Engineer: A histidine in one of the target's loops lies against the binder's second helix. The target is a DUF4440 domain-containing protein from Erythrobacteraceae, and the design is an 80-residue minibinder.

Target sequence: MPRFALLLMAMMLGACSPGDCAQPEGIEPRPAGSLTSGDRAALRALDKAYAKAWLVPDAAAREQALMALFAEDAVVYPGHGTSPIDGKQRLRAFWFAEEGQPAAVEFIEHDTLAIEGSIALAAITGHSRIAFFSRGTRVAQEGHYIIHARPDDQGYWKIERMMWNARAPE

Starting binder: GLKEEVDEAKEQAEKLKAEANALQAQGKDTGKSERLLYILFYYYDQGKAELERPNPPMEEVREILKNMRDLVEAIKELNS

Predicted starting complex, target first:
């Protein structure tokens, strides 16, 4: 598909040779690959599906719902100096390999702030709040995230890269 | 004191992180170690912030330190 093109606002200004000064419309066609309203709705749904997946009570269903949102070659950057988690298999281990069944998170919210980019690569940014238990101890985090999404072979948007930060405790 | 103990636990975590990175470079699955390291560093940031308060909540910091130490031992097992 076409790549992002620099939007060039140009009018055909005829410094005409004598006799031919027809002016085309001054509005350039939109670049190929712009996000449609349908694409933006799907990307917002992907963002909400990520948060909703963590709330699924059944552990196996939660794992399946969450992992289905990610590309096979997805990379996640968890913050706090943690090394990037490269690939869906390692990401599954990162989130779901802890001894015992991980409990559903207490809550998670993704407040979408912006959706930008193209049908080749889109970016979702937002604010997040999450709380969960790890080994019996509550972990609560608030911060911002960015998600890069790409369509898969069937046209469904998948998370390709995700990064978040956490505000220092006050 | 308690500040030094929190910093010591963080230093142990940095060594364990380096070990996990080396294991990953050998092709081993380090996902569980990386998750526990993520939680450990979260506790470090929290403990550091609490200790910098004018009246540090020392009992809460002791609980944070206990959690950090438990995670250090769990990661040692995973990396071994």
């Amino acid at each position: 598909m076409p790549r992002f093109a620099l939007l060039l606002m140009a009018m055909m200004l005829g410094a005409c040779s004598p006799g031919d000064c027809a002016q085309p419309e001054g509005i350039e066609p939109r670049p190929a690959g712009s996000l449609t309203s349908g694409d933006r709705a799907a990307l917002r749904a992907l963002d909400k599906a990520y948060a909703k997946a963590w709330l699924v009570p059944d552990a196996a269903a939660r794992e399946q719902a969450l992992m289905a949102l990610f590309a096979e070659d997805a990379v996640v950057y968890p913050g706090h100096g943690t090394s990037p988690i490269d690939g869906k298999q390692r990401l599954r281990a990162f989130w779901f390999a802890e001894e015992g069944q991980p409990a559903a998170v207490e809550f998670i919210e993704h407040d979408t702030l912006a959706i930008e980019g193209s049908i080749a690569l889109a970016a979702i940014t937002g604010h997040s709040r999450i709380a969960f238990f790890s080994r019996g101890t509550r972990v609560a985090q608030e911060g911002h995230y960015i998600i890069h999404a790409r369509p898969d072979d069937q046209g469904y948007w998948k998370i390709e890269r995700m990064m978040w930060n956490a505000r220092a405790p006050e | 004191g308690l500040k030094e103990e929190v910093d010591e636990a963080k230093e142990q975590a940095e060594k364990l992180k380096a070990e996990a990175n080396a294991l990953q470079a050998q092709g081993k699955d380090t996902g569980k170690s990386e998750r526990l390291l993520y939680i450990l560093f979260y506790y470090y940031d929290q403990g550091k912030a609490e200790l910098e308060r004018p009246n540090p909540p020392m009992e809460e910091v002791r609980e944070i330190l206990k959690n950090m130490r438990d995670l250090v031992e769990a990661i040692k097992e995973l990396n071994s």

Analyst: That is target H80, near the aromatic F94 and W164. All structures and outcomes here are computed predictions rather than measurements. Each candidate carries substitutions in the binder and is compared with the reference, the best design so far.

Engineer: Binder Y42 touches target V139 and Q141 and hydrogen bonds to the A140 backbone, while binder Y43 touches target T137. I need something at least as good. Does Y42S with Y43F clear that bar?

Analyst: Yes, it is predicted to surpass the start, and becomes the reference. S42 hydrogen bonds to target Q141, and F43 covers target S134, T137 and V139. Removing bulk and a ring hydroxyl may let the helix settle against these strands, though neither substitution is isolated.

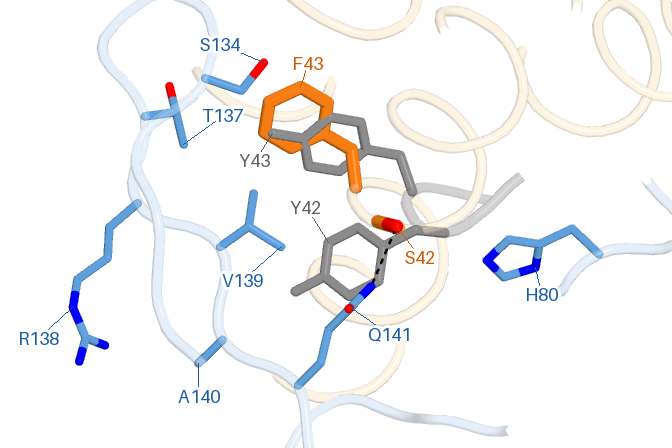
Y42S and Y43F near target S134, T137, V139 and Q141, with old side chains gray, new ones orange and target residues blue. Here and below, any dashes link polar atoms that lie close in one sampled model; some don't hold up in repeat predictions, and the text doesn't count them.

Engineer: Binder Y38 rests on target P78, H80 and W164 and hydrogen bonds to Q141 and W164. Binder F41 also leans on target H80. Verdict on Y38H with F41R?

Analyst: Strongly detrimental in the prediction, with no reliable placement of the binder. Shortening one aromatic side chain and replacing the other with a charge probably disrupts the fit around the loop.

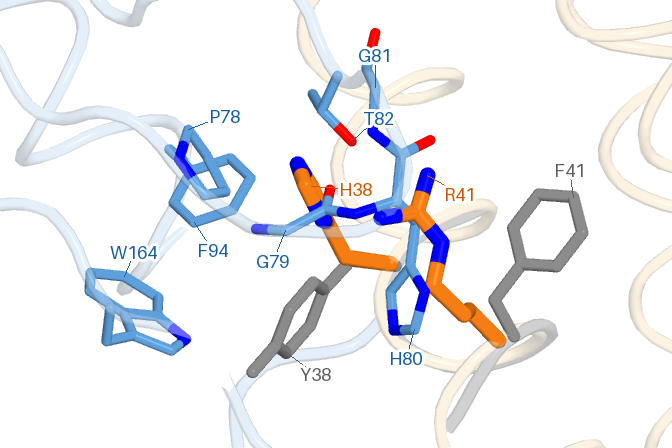
Y38H and F41R laid onto the reference pose, beside target P78, H80 and W164.

Engineer: Binder F43 covers target S134, T137 and V139. Does the F43N candidate hold on as well?

Analyst: No, it is predicted to hold less well. N43 only grazes those residues, and binder Q46 loses a hydrogen bond to the target R138 backbone. A small amide apparently cannot replace the ring's broad nonpolar face.

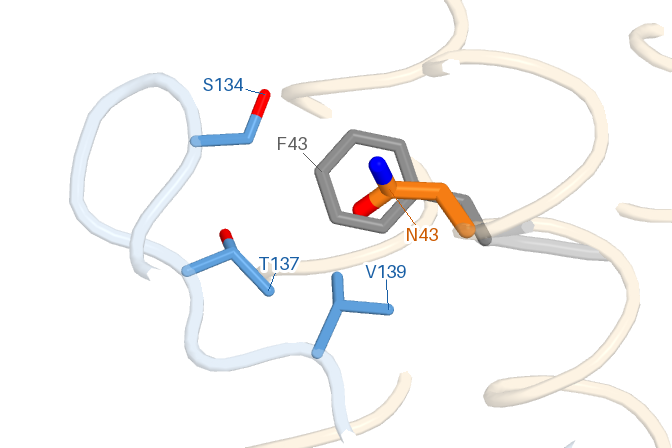
F43N beside target S134, T137 and V139.

Engineer: Binder D45 brushes target H80, A166 and A168, and binder E63 hydrogen bonds to target T137. Is binding better after D45Q with E63H, or not?

Analyst: Predicted binding is far worse, and the binder's position becomes uncertain. Both substitutions remove negative charge, which may matter near the target's arginines, but the modest original contacts don't explain so large a drop.

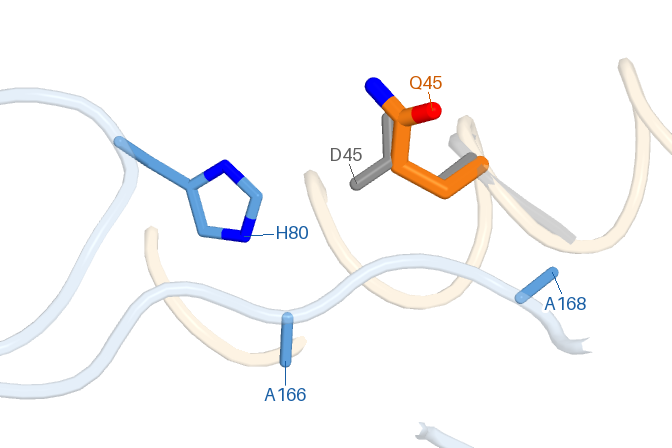
D45Q laid onto the reference pose, near target H80, A166 and A168.

Engineer: Binder R35 lies against target F94 and W95, while binder Y38 contacts target P78, H80, Q141 and W164. Does R35N with Y38Q at least match the reference?

Analyst: No, it is predicted to fall far short, with no dependable binding arrangement. Amides can hydrogen bond, but probably offer too little surface to these target rings. Either substitution could contribute.

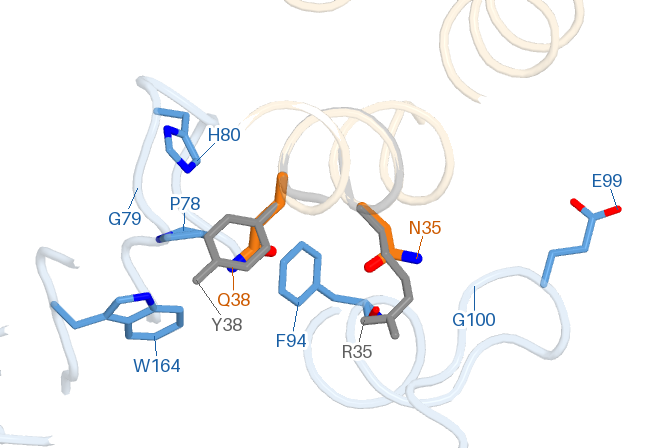
R35N and Y38Q laid onto the reference pose, near target H80, F94 and W164.

Engineer: Binder K17 hydrogen bonds to the target H80 backbone, and binder R35 still meets target F94 and W95. Verdict on K17N with R35Y?

Analyst: Detrimental, as modelled, and the binder docks differently. N17 hydrogen bonds to target T137, while Y35 touches target V139 and Q141 and bonds to W164 and the P78 backbone. Asparagine may be too short to hold the original loop contact, but the rearrangement obscures the cause.

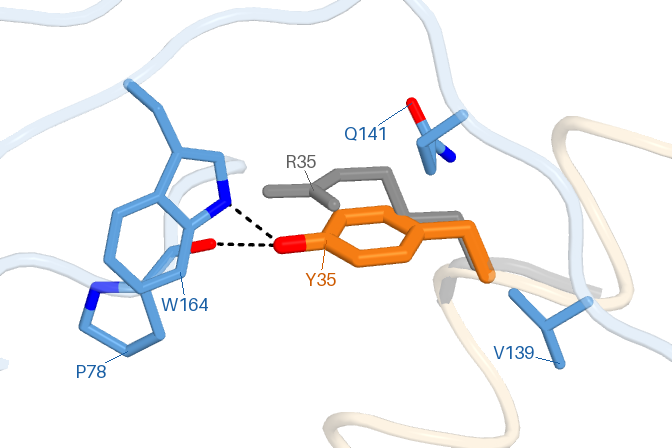
R35Y with the old binder laid onto the new pose, near target P78, V139, Q141 and W164.

Engineer: Binder A74, on the third helix, has no lasting target contact. Does A74E hold on as well as before?

Analyst: Yes, and even better by prediction, so it joins the reference. E74 forms a salt bridge with target R135, and another appears between binder D45 and target R167. Glutamate likely supplies the reach and complementary charge that alanine lacks.

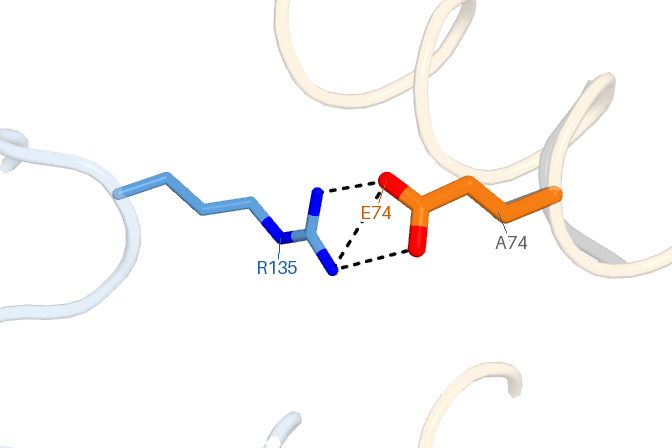
A74E beside target R135.

Engineer: Binder Y38 now sits among target P78, G79, H80, F94 and W164, hydrogen bonding to the last. Is binding better after Y38E?

Analyst: No, it is expected to be far worse. E38 hardly engages the pocket, and binder D45 loses its salt bridge. This lone substitution suggests that the ring-lined pocket suits an aromatic side chain and poorly compensates a carboxylate for leaving water.

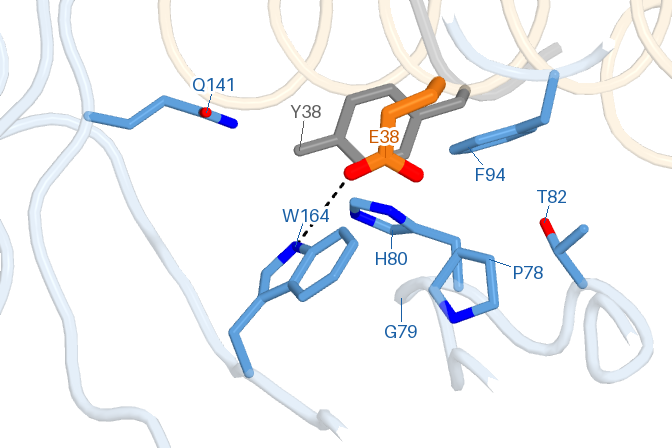
Y38E among target P78, G79, H80, F94 and W164.

Engineer: Binder K17 bonds to the target H80 backbone, and binder E74 pairs with target R135. Does K17L with E74Y clear the bar?

Analyst: No, the prediction falls short. L17 rests on target G81 and T82, while Y74 only skims target E99 and R135. Neither keeps the original polar interaction, and the new packing seems insufficient to compensate.

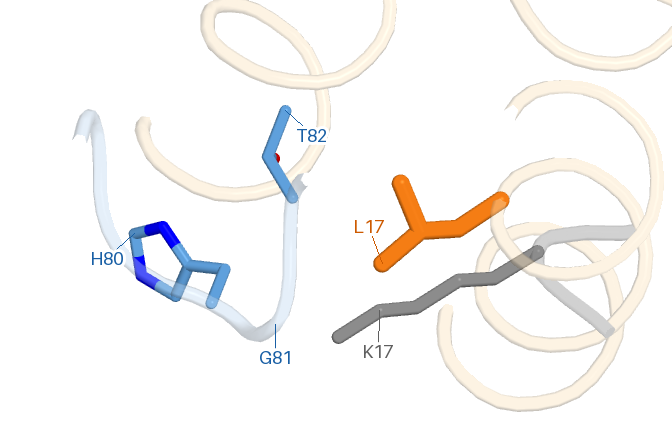
K17L near target H80, G81 and T82.

Engineer: Binder A18 makes no regular target contact, while binder Y38 fills the pocket by target H80 and W164. Verdict on A18E with Y38E?

Analyst: Detrimental in the model. The binder adopts another pose, with E38 hydrogen bonding to target Y156 and E18 still unengaged. Losing the tyrosine plausibly removes an anchor for the original orientation.

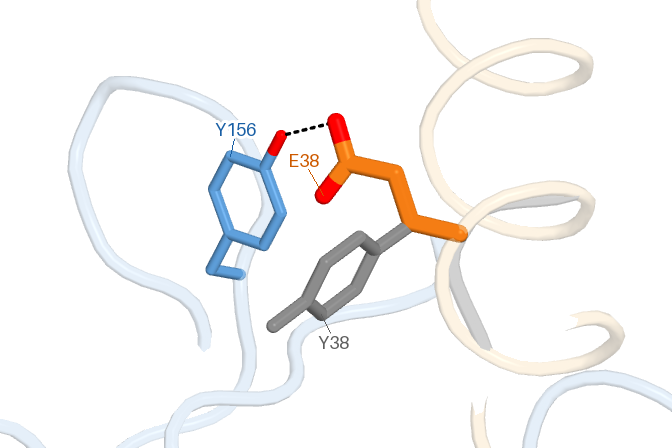
Y38E beside target Y156, with the old binder laid onto the new pose.

Engineer: Binder K17 reaches the target H80 backbone, and binder L36 grazes target R135. Does K17R with L36K hold on as well?

Analyst: Yes, and the predicted hold improves, making this the reference. R17 keeps the backbone bond, while K36 sits near the like charge of target R135, normally unfavorable. Binder I39 and N67 gain packing against target F132 and R135, respectively. That may help, but the substituted residues' own contacts don't explain the gain.

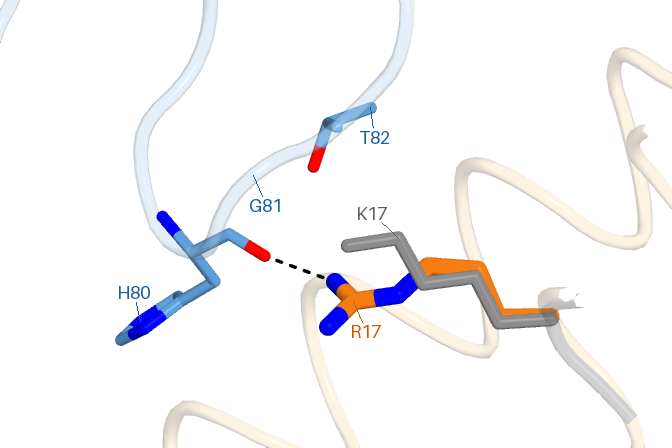
K17R beside target H80, G81 and T82.

Engineer: Binder G31 just reaches target F94, and binder E52 has no stable target partner. Is binding better after G31V with E52K, or not?

Analyst: Better, the predictions say, and both carry forward. V31 nestles against target R90, A93 and F94, and binder D29 gains a salt bridge to target R90. K52 stays out of contact. Valine filling a gap is the likelier explanation, though the charge reversal could contribute.

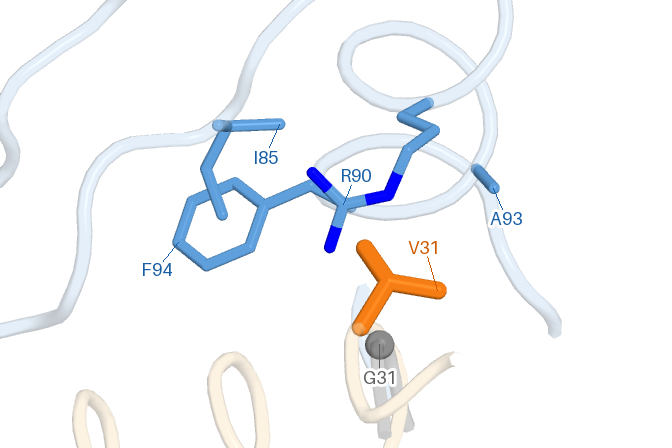
G31V near target I85, R90, A93 and F94.

Engineer: Binder E34 touches target T82 and F94 and hydrogen bonds to the backbone and side chain of S83. Binder S42 bonds to target H80 and Q141. Is E34S with S42N at least as good as the reference?

Analyst: No, it is predicted to fall short. N42 keeps the same partners, but S34 retains only target F94, and binder Y38 loses its bond to target Q141. Serine at 34 is probably too short to reach the loop, although the larger N42 may also disturb its neighbors.

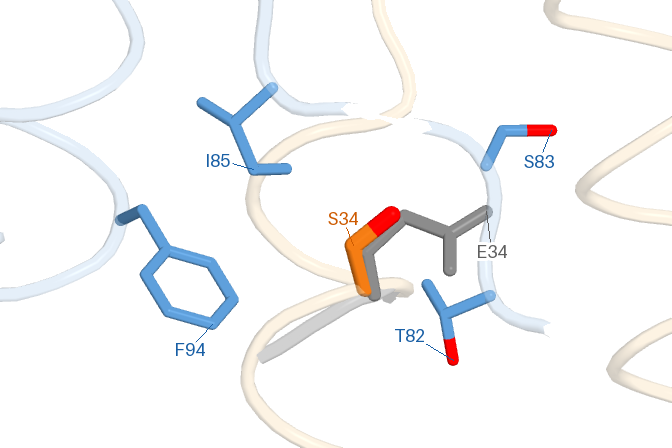
E34S near target T82, S83, I85 and F94.

Engineer: Binder I39 leans on target F132, and binder F41 on target H80. Verdict on I39S with F41Q?

Analyst: Detrimental, as computed. Q41 still meets target H80, but S39 loses contact, and binder R17 and N21 lose their hydrogen bonds to the target loop. Less hydrophobic surface may loosen the helix's seating, with each substitution's share unresolved.

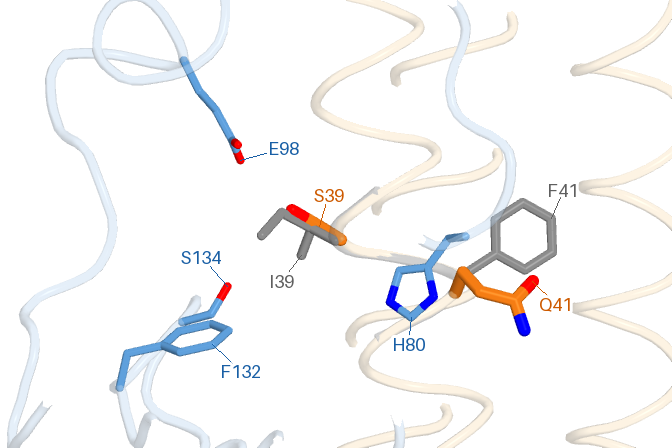
I39S and F41Q near target H80, F132 and S134.

Engineer: Binder R35 now rests on target F94. Does R35Y alone hold on as well as before?

Analyst: Yes, about as well in the prediction, and the reference keeps R35. Y35 touches target F94 and Q101, while binder Y38 loses contact with target F94. Either side chain seems to provide adequate packing. This points toward K17N, or the combination, in the earlier paired loss, although the reference has since changed.

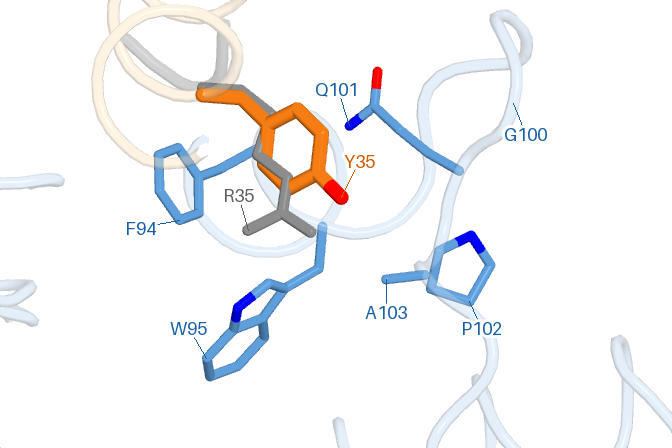
R35Y near target F94, W95 and Q101.

Engineer: Binder N21 hydrogen bonds to target S83. Is binding better after N21D?

Analyst: Not better; predicted binding is about unchanged, so N21 stays. D21 bonds to the same serine, presumably because both similarly sized side chains can accept a hydrogen bond.

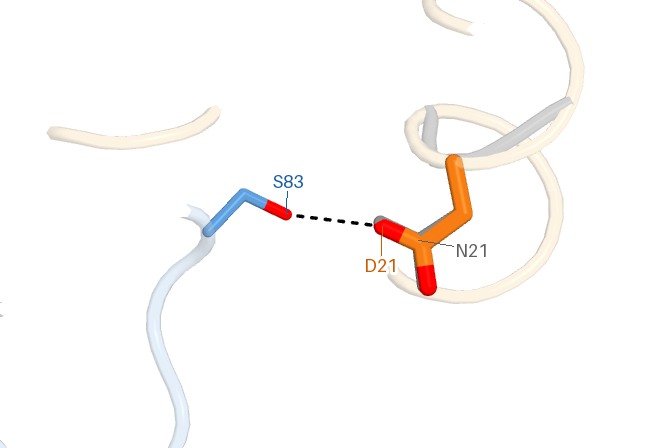
N21D beside target S83.

Engineer: Which candidate is best overall?

Analyst: The one carrying K17R, G31V, L36K, Y42S, Y43F, E52K and A74E. It is predicted to be far better than the start, with a confidently modelled interface.

Its sequence: GLKEEVDEAKEQAEKLRAEANALQAQGKDTVKSERKLYILFSFYDQGKAELKRPNPPMEEVREILKNMRDLVEEIKELNS

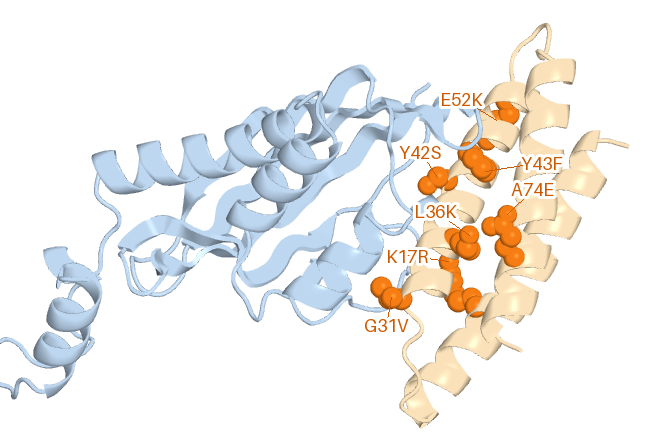
The final complex, with the target pale blue, the binder pale orange and side chains that differ from the start as orange spheres.

Engineer: What does this target want from a binder?

Analyst: The predictions favor aromatic anchors on the binder's second helix: Y38 between the target's H80 loop and W164, and F43 across target S134, T137 and V139. They also favor an acid at binder position 74, facing target R135. Single substitutions support each of these.

Paired substitutions suggest, less firmly, hydrophobic side chains at binder positions 31, 39 and 41, against target F94, F132 and H80, respectively. They also point to a small polar residue at binder position 42, and long hydrogen bonding side chains at 17 and 34 to reach the target loop. Binder position 35 tolerates arginine or tyrosine, and 21 asparagine or aspartate.

Designs fare better in these predictions when they avoid swapping the anchoring rings for small polar or charged groups, shortening the side chains that reach the loop, or removing the binder's acids at 45 and 63 together.